# Sequence changes in a nanobody against a C39 family peptidase

The target was a C39 family peptidase from Bacillaceae.

Target sequence: MAKEIKRDPTPFKKVNGKIFFGNPYDGFVGDMYSLKTPGYGVYHGPLAELAKKYIPNRVTDMTGSEFNDILYPVSEGRPVLVIHNSWFKELPDSQFQTWHTPTGKVKITMREHAVLITGYDEKYVYFNDPLANLKNRKVDNKDFIEGWVQMGSQAISYVNS

Starting nanobody (VHH), numbered sequentially along the chain: EVKLVESGGGLVQPGGSLRLSCAASGSLSSMNSVGWYRQTPGKQRDLVADITSRGNTNYGDSVKGRFTISRDNTKNTVYLQMNSLKPEDTAVYYCYGRLSLLIDYWGQGTQVTVSS

The predicted pose of the binder on its target:
């Protein structure tokens, strides 16, 4: 699955303090497996395209929704994948870099993290972190929402029933 | 494949200091972020401190001002300097690295015990 993900092959370049690299909205940026060159990651679009190859007609890209709208699938027992940061809250602007890409400027944190929302209540959002192999995490719901919005409100839902 | 190996844990009195080390078998500078989680008795692992490939550091609220994360790229090692230790800092500390969105690495953990 990982080897089939769409790639943005734009090489890393730094000129006069400006960073030129790929756009994670367009494809996986950087070298996925090399320890000698940085791999960054990929955002909602290429992930949804890849997921549709494996589970066609079961994937909905909900990026740009209000947070309450992505809770609807969760309330039906359908987990939602979101792009977040590893601290699960809004980070100061100083923790982001502007990358100049062939398709526009993007604000990037090296703390990108993907998690699977499994539940929520008045105080917390509950999620699994499959890459870190951590289950049943919970974080303050306001913090989670603010960080999620900062990361571009990226969400992918899919049917598991 | 990357292996992360922690060292430097042990028993220390309240107010004391420890320095944890995490040695990597590969280049740490290629990872999006590296850092330290801890797991206290009866709780899940929590992120304590991290440092990105661009050098940005961040800390959990309970350790800000007391803990300092740093790295030495020539030794492929990340450090956590822990000062003014409290009994609440007692935990197993795990080194963690993120190579990319799809690839994470964990160390085996090192015990830190803060007790008189």
């Amino acid at each position: 699955m990982a080897k089939e993900i769409k790639r943005d092959p734009t090489p890393f370049k730094k000129v006069n303090g400006k960073i030129f690299f790929g756009n994670p909205y367009d494809g996986f940026v950087g070298d996925m497996y090399s320890l000698k060159t940085p791999g960054y990651g990929v955002y909602h679009g290429p992930l949804a395209e890849l997921a549709k190859k494996y589970i066609p007609n079961r994937v909905t890209d909900m990026t740009g929704s209000e947070f309450n709208d992505i809770l609807y699938p969760v309330s039906e027992g359908r987990p939602v994948l979101v792009i977040h940061n590893s601290w699960f809250k809004e980070l100061p602007d100083s923790q982001f870099q502007t990358w100049h890409t062939p398709t526009g400027k993007v604000k990037i944190t090296m703390r990108e993290h993907a998690v699977l929302i499994t539940g929520y209540d008045e105080k917390y959002v509950y999620f699994n972190d499959p890459l870190a192999n951590l289950k049943n995490r919970k974080v303050d719901n306001k913090d989670f929402i603010e960080g999620w919005v900062q990361m571009g409100s990226q969400a992918i839902s899919y049917v598991n029933s | 494949e990357v292996k992360l190996v922690e060292s430097g844990g042990g028993l220390v009195q309240p107010g004391g200091s420890l320095r944890l080390s995490c040695a990597a078998s590969g280049s740490l500078s290629s990872m999006n972020s590296v850092g330290w989680y801890r797991q206290t008795p009866g709780k899940q692992r929590d992120l304590v401190a991290d440092i990105t490939s661009r050098g940005n550091t961040n800390y959990g609220d309970s350790v800000k001002g007391r803990f300092t994360i740093s790295r030495d790229n020539t030794k492929n090692t990340v450090y956590l300097q822990m000062n003014s230790l409290k009994p609440e800092d007692t935990a197993v500390y795990y080194c963690y690295g993120r190579l990319s969105l799809l690839i994470d690495y964990w160390g085996q953990g090192t015990q830190v015990t803060v007790s008189s």

All structures and binding effects described here, however plausible, were computed rather than measured.

## 1. Positions 54 and 98

Changing the nanobody from R to N at position 54 and R to A at position 98 left predicted affinity about the same. In CDR2, N54 only grazed the target, where R54 had rested against F12 and Q97. In CDR3, A98 lost the arginine's hydrogen bonds to target E112 and H113. The contacts did not explain why these losses were tolerated. The starting design remained the parent sequence.

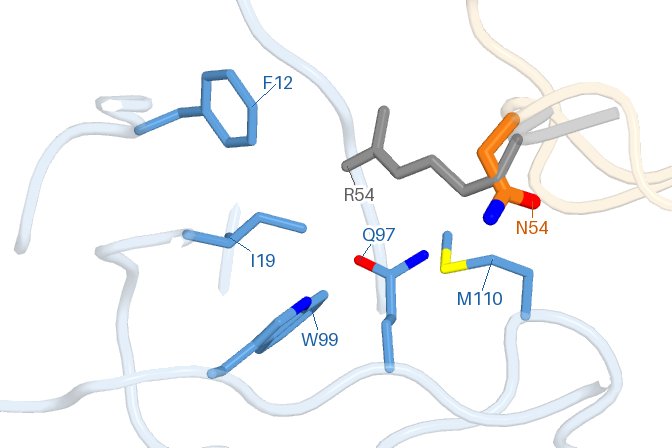
R (gray) to N (orange) at position 54, with target residues including F12, Q97 and M110 in blue. The close-ups each come from a single predicted structure, whose polar contacts are dashed; some don't hold up in repeat predictions, and the text doesn't count them.

## 2. Positions 33 and 54

With S to N at position 33 and R to T at position 54, predicted affinity was essentially unchanged. N33 in CDR1 merely brushed target S86, M110 and R111, and T54 brushed target Q97, suggesting that both positions were peripheral. Neither change was kept.

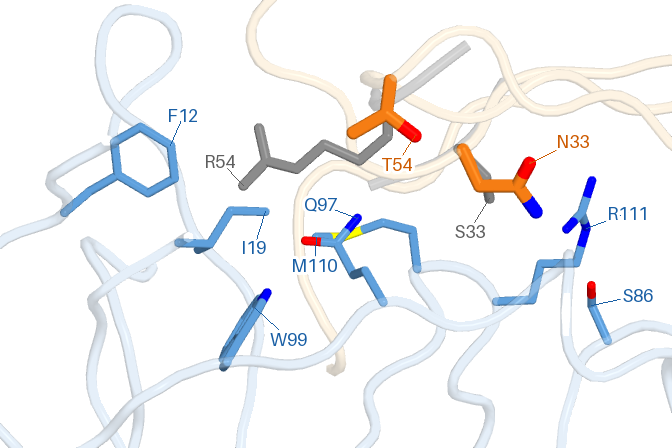
S to N at position 33 and R to T at position 54, with target S86, Q97, M110 and R111.

## 3. Position 58

N to M at position 58 gave higher predicted affinity. In CDR2, the asparagine had packed only against target W87, whereas methionine also reached L91, Q95 and R111. Its longer, nonpolar side chain probably covered this partly hydrophobic patch more fully. This variant became the parent sequence.

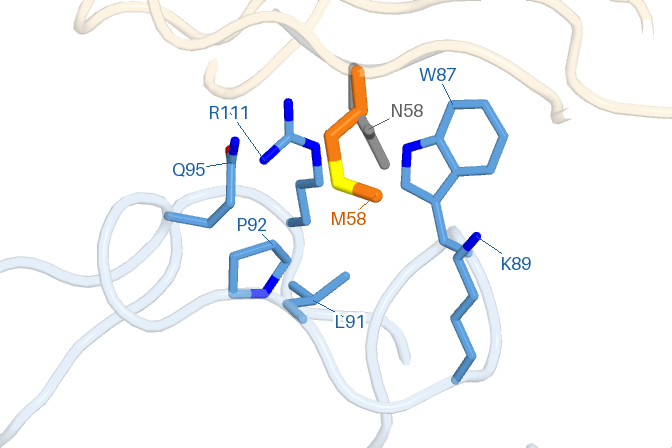
N to M at position 58, with target W87, L91, Q95 and R111.

## 4. Positions 33 and 101

A variant combining S to A at position 33 with L to F at position 101 had higher predicted affinity. F101 in CDR3 kept the backbone hydrogen bond to target Y40 and added contacts with target F28, L47 and A114, while losing H113. Binder residue 33 still only grazed target M110. Better filling of a hydrophobic pocket was the likelier cause, although neither change was tested alone. Both were carried forward.

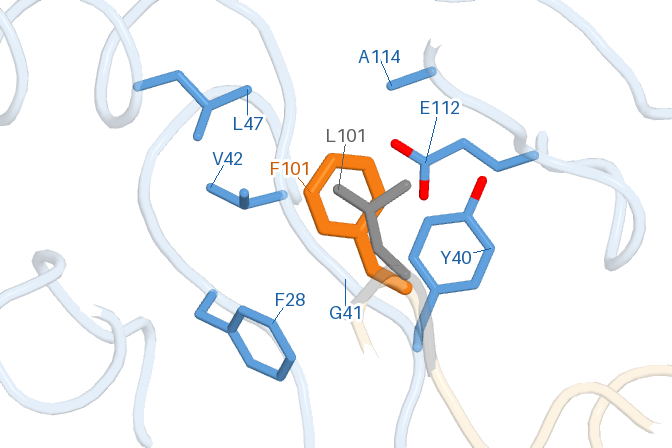
L to F at position 101, with target F28, Y40, V42, L47 and A114.

## 5. Positions 27 and 58

S to D at position 27, together with M to E at position 58, lowered predicted affinity. Residue 27 in CDR1 remained marginal to the interface. E58 formed a salt bridge with target K89 and still touched W87, but lost L91, Q95 and R111. The new charge pair apparently did not make up for the lost packing, and the variant was dropped.

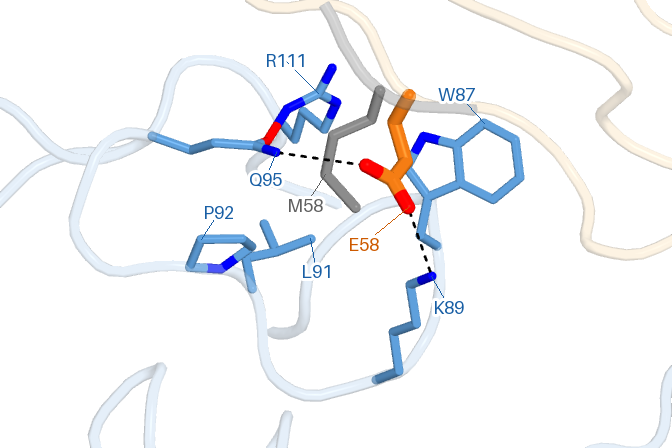
M to E at position 58, with target W87, K89, L91 and Q95.

## 6. Position 54

R to G at position 54 made little difference to predicted affinity. Glycine removed both the packing against target Q97 and a positive charge near target K14, effects that may have been small or offsetting. The parent sequence was retained.

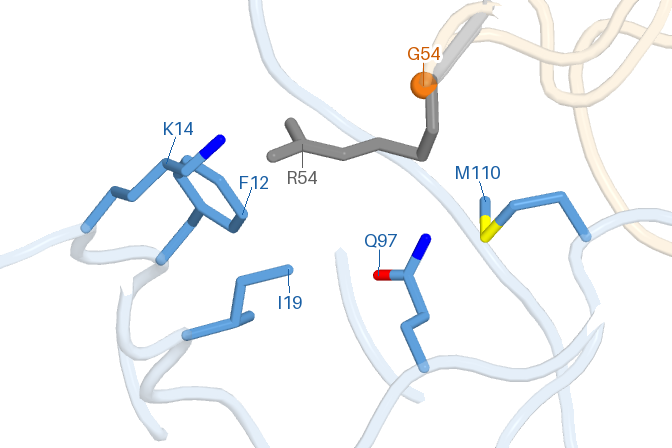
R to G at position 54, with target F12, K14 and Q97.

## 7. Position 50

After a change from D to V at position 50, predicted affinity was much lower. D50 in CDR2 had formed a hydrogen bond with target W87 and a salt bridge with R111, neither of which a valine side chain can supply. The variant could not be placed reliably on the target and was discarded.

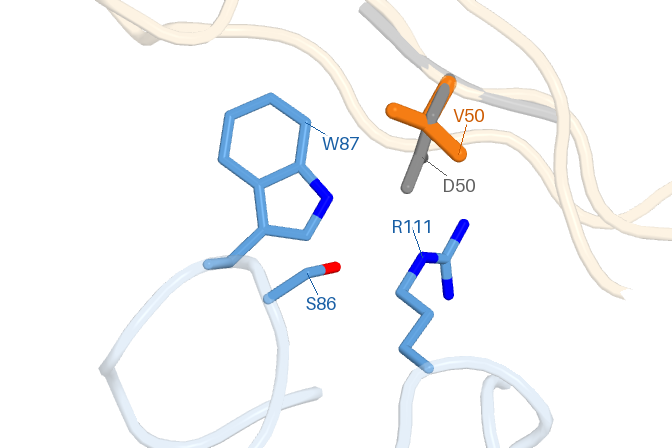
D to V at position 50, overlaid on the parent pose, with target S86, W87 and R111.

## 8. Position 58

Reverting M to N at position 58 lowered predicted affinity. Packing shrank back to target W87 alone, and hydrogen bonds gained elsewhere evidently did not compensate. This agreed with variant 3, and M58 stayed.

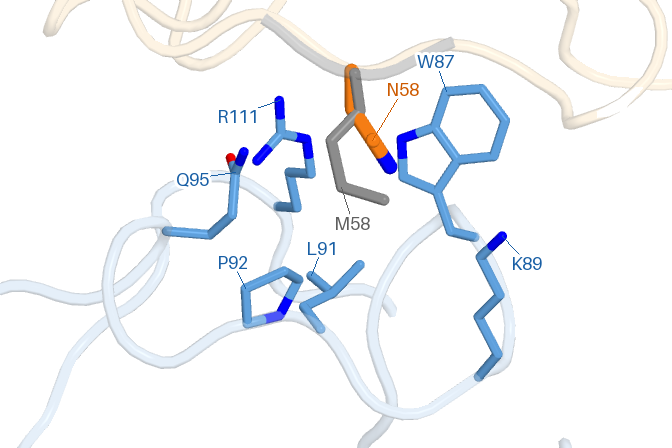
M to N at position 58, with target W87, L91, Q95 and R111.

## 9. Positions 50 and 98

Pairing D to M at position 50 with R to H at position 98 produced far lower predicted affinity. No dependable model of the complex emerged. Given variant 7, loss of the aspartate's bonds to target W87 and R111 was the probable cause. Neither change was adopted.

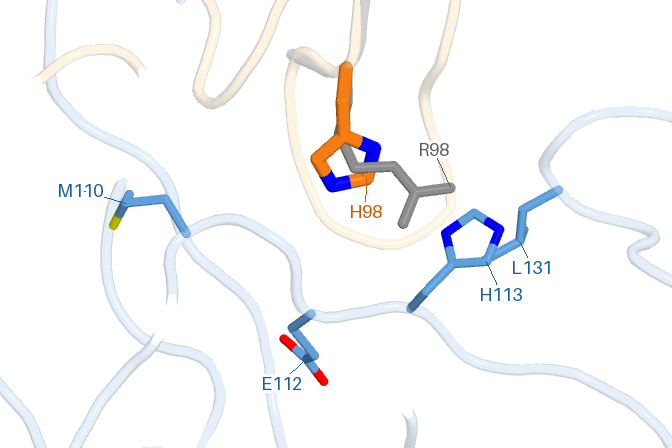
R to H at position 98, overlaid on the parent pose, with target E112 and H113.

## 10. Positions 100 and 101

With S to W at position 100 and F to Y at position 101, predicted affinity was lower. In CDR3, W100 traded a hydrogen bond to the target M32 backbone for packing against F28, M32 and Y40. Y101 lost contact with target F28 and L47, as well as the backbone bond to Y40. The tryptophan's bulk or the tyrosine's hydroxyl may have unseated the loop. The parent sequence stood.

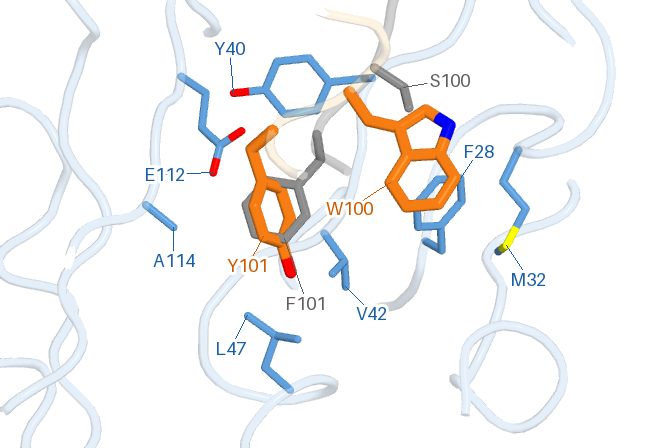
S to W at position 100 and F to Y at position 101, with target F28, M32, Y40 and L47.

## 11. Positions 98 and 100

R to T at position 98 and S to E at position 100 together lowered predicted affinity sharply. T98 made no lasting contact, and E100 lay against target F28, M32 and Y40 without the serine's hydrogen bond. Because variant 1 had tolerated the loss of R98, placing a charge on this largely nonpolar surface seemed the likelier problem. Both changes were set aside.

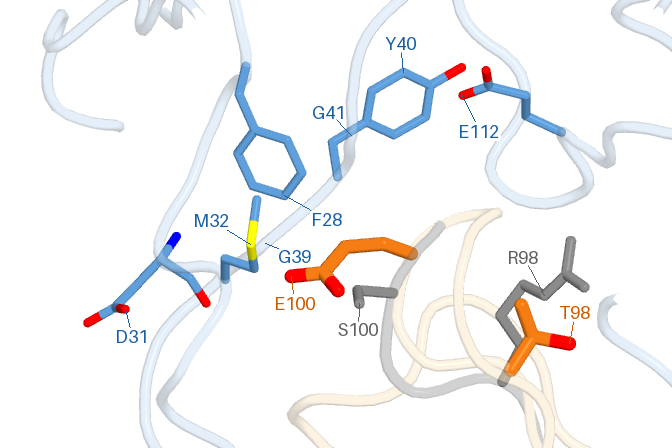
R to T at position 98 and S to E at position 100, with target F28, M32, Y40 and E112.

## 12. Positions 52 and 103

The variant with T to K at position 52 and I to E at position 103 showed much lower predicted affinity. K52 in CDR2 gained a hydrogen bond to the target M110 backbone but brought a positive charge close to R111. E103 in CDR3 lost the isoleucine's packing against target Y33. Either effect could have contributed, and neither change was kept.

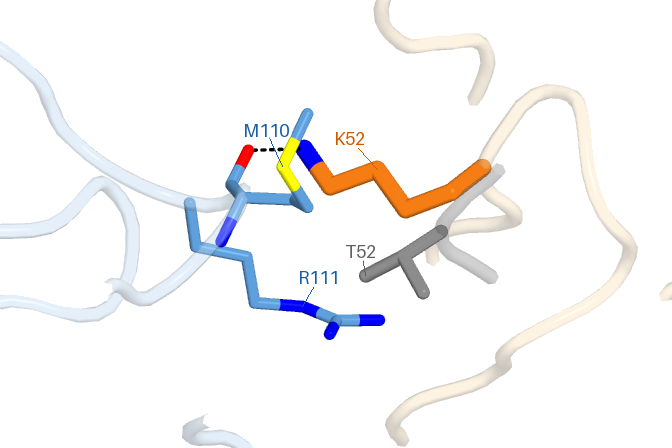
T to K at position 52, with target M110 and R111.

## 13. Position 50

D to S at position 50 left predicted affinity far lower. No reliable binding pose was found. Serine is polar but short and uncharged, so the result suggested that target W87 and R111 called for the carboxylate itself. D50 was retained.

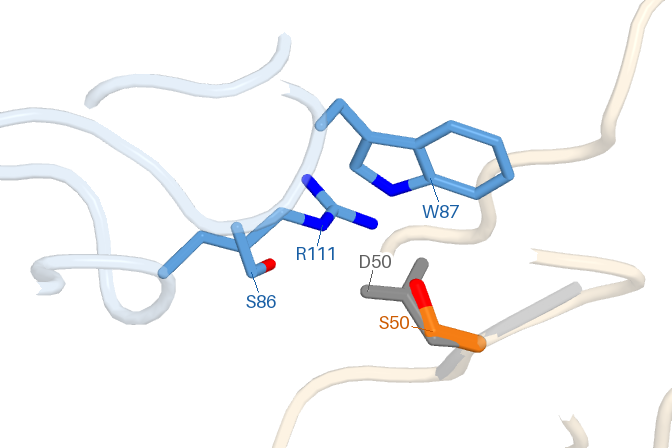
D to S at position 50, overlaid on the parent pose, with target S86, W87 and R111.

## 14. Positions 53 and 104

For S to D at position 53 with D to E at position 104, predicted affinity was similar to that of the parent sequence. D53 in CDR2 packed against target M110. E104 in CDR3 exchanged contacts with target L131 and A132 for a hydrogen bond to H113, while approaching the negatively charged D129. Gains and losses may have balanced, and the variant was not carried forward.

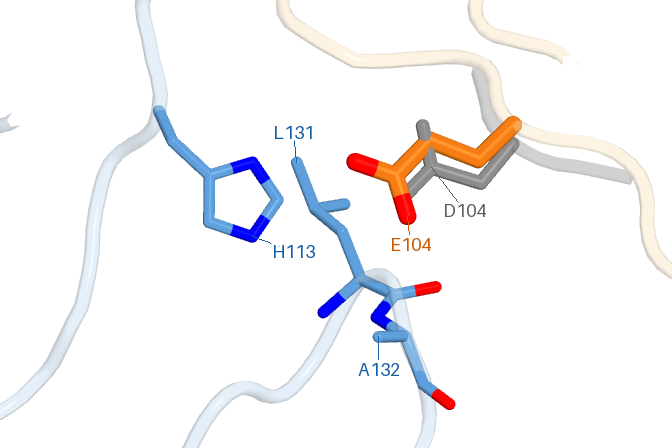
D to E at position 104, with target H113, L131 and A132.

## 15. Position 101

F to I at position 101 resulted in lower predicted affinity. Isoleucine lost contact with target F28, V42 and L47, along with the backbone bond to Y40. The smaller, branched side chain presumably underfilled the pocket, and F101 stayed.

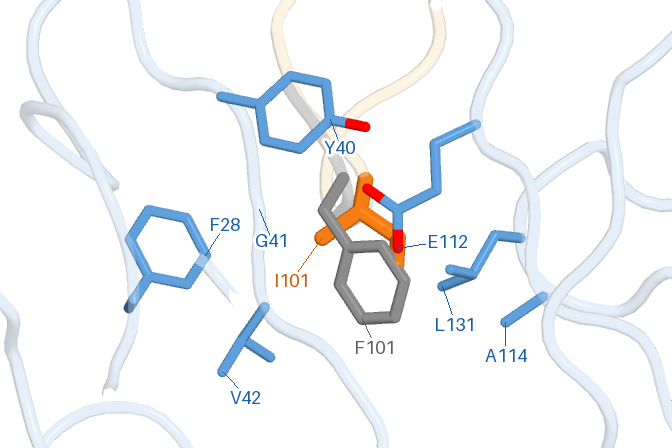
F to I at position 101, with target F28, Y40, V42 and A114.

## 16. Positions 103 and 104

When I to V at position 103 was combined with D to S at position 104, predicted affinity was higher. V103 preserved the packing against target Y33, while S104 hydrogen-bonded to the backbone of target L131 instead of A132. Elsewhere, binder Q44, Y96 and L99 gained contacts with target R137, A132 and Y33, respectively. Removing a negative charge from the vicinity of target D129 may have helped, but the changes were not separated. Both entered the parent sequence.

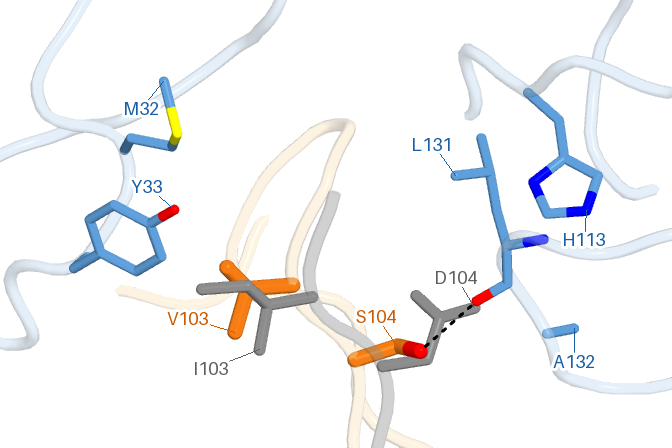
I to V at position 103 and D to S at position 104, with target Y33, L131 and A132.

## 17. Positions 50 and 100

D to H at position 50 plus S to T at position 100 gave much lower predicted affinity. As with the other replacements of D50, the complex could not be modelled with confidence. This pointed to loss of the salt bridge with target R111 and left the effect of T100 unknown. The variant was rejected.

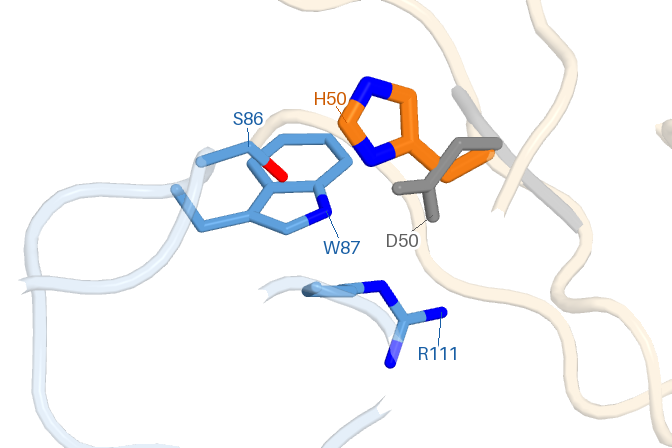
D to H at position 50, overlaid on the parent pose, with target S86, W87 and R111.

## 18. Position 32

Changing N to Y at position 32 lowered predicted affinity. In CDR1, tyrosine kept the contacts with target G39 and M110, added packing along target P38 to Y40, and hydrogen-bonded to the Y40 backbone. These contacts did not account for the decline. N32 was retained.

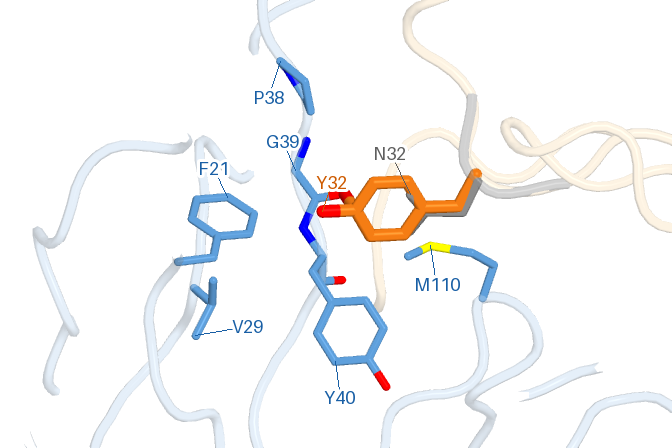
N to Y at position 32, with target P38, G39, Y40 and M110.

## Final design and target preferences

Variant 16 was the best overall, with a confidently modelled interface and much higher predicted affinity than the starting design. It carried S to A at position 33, N to M at 58, L to F at 101, I to V at 103 and D to S at 104.

Final sequence: EVKLVESGGGLVQPGGSLRLSCAASGSLSSMNAVGWYRQTPGKQRDLVADITSRGNTMYGDSVKGRFTISRDNTKNTVYLQMNSLKPEDTAVYYCYGRLSFLVSYWGQGTQVTVSS

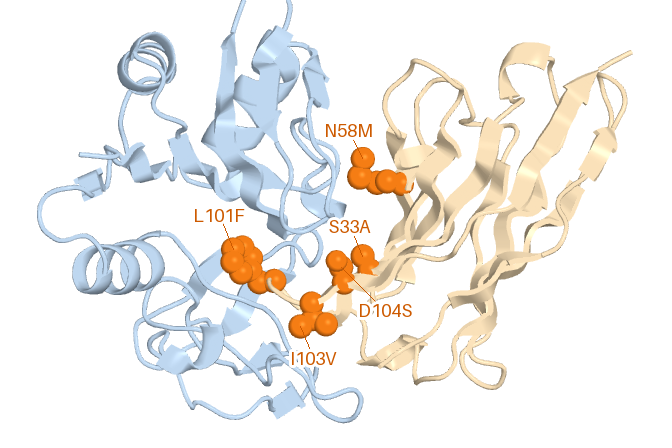
The final complex, with the target pale blue, the nanobody pale orange and side chains that differ from the start as orange spheres.

In CDR2, the predictions favored an aspartate at position 50 to engage target W87 and R111, and a long, nonpolar methionine at 58 to cover target W87 and L91. In CDR3, they favored phenylalanine at 101 for the pocket lined by target F28, V42, L47 and A114. Evidence from paired changes also supported small hydrogen-bonding serines at 100 and 104, facing the target backbone, and a hydrophobic residue at 103 against target Y33. Binder position 54 was permissive, and 33 and 98 each tolerated replacement in some combinations.

The predictions most clearly disfavored replacing binder D50, and also disfavored asparagine at 58, isoleucine at 101 and tyrosine at 32. Less certainly, because these changes came in pairs, they argued against a positive charge at 52, a negative charge at 58, 100 or 103, a bulky residue at 100 and tyrosine at 101.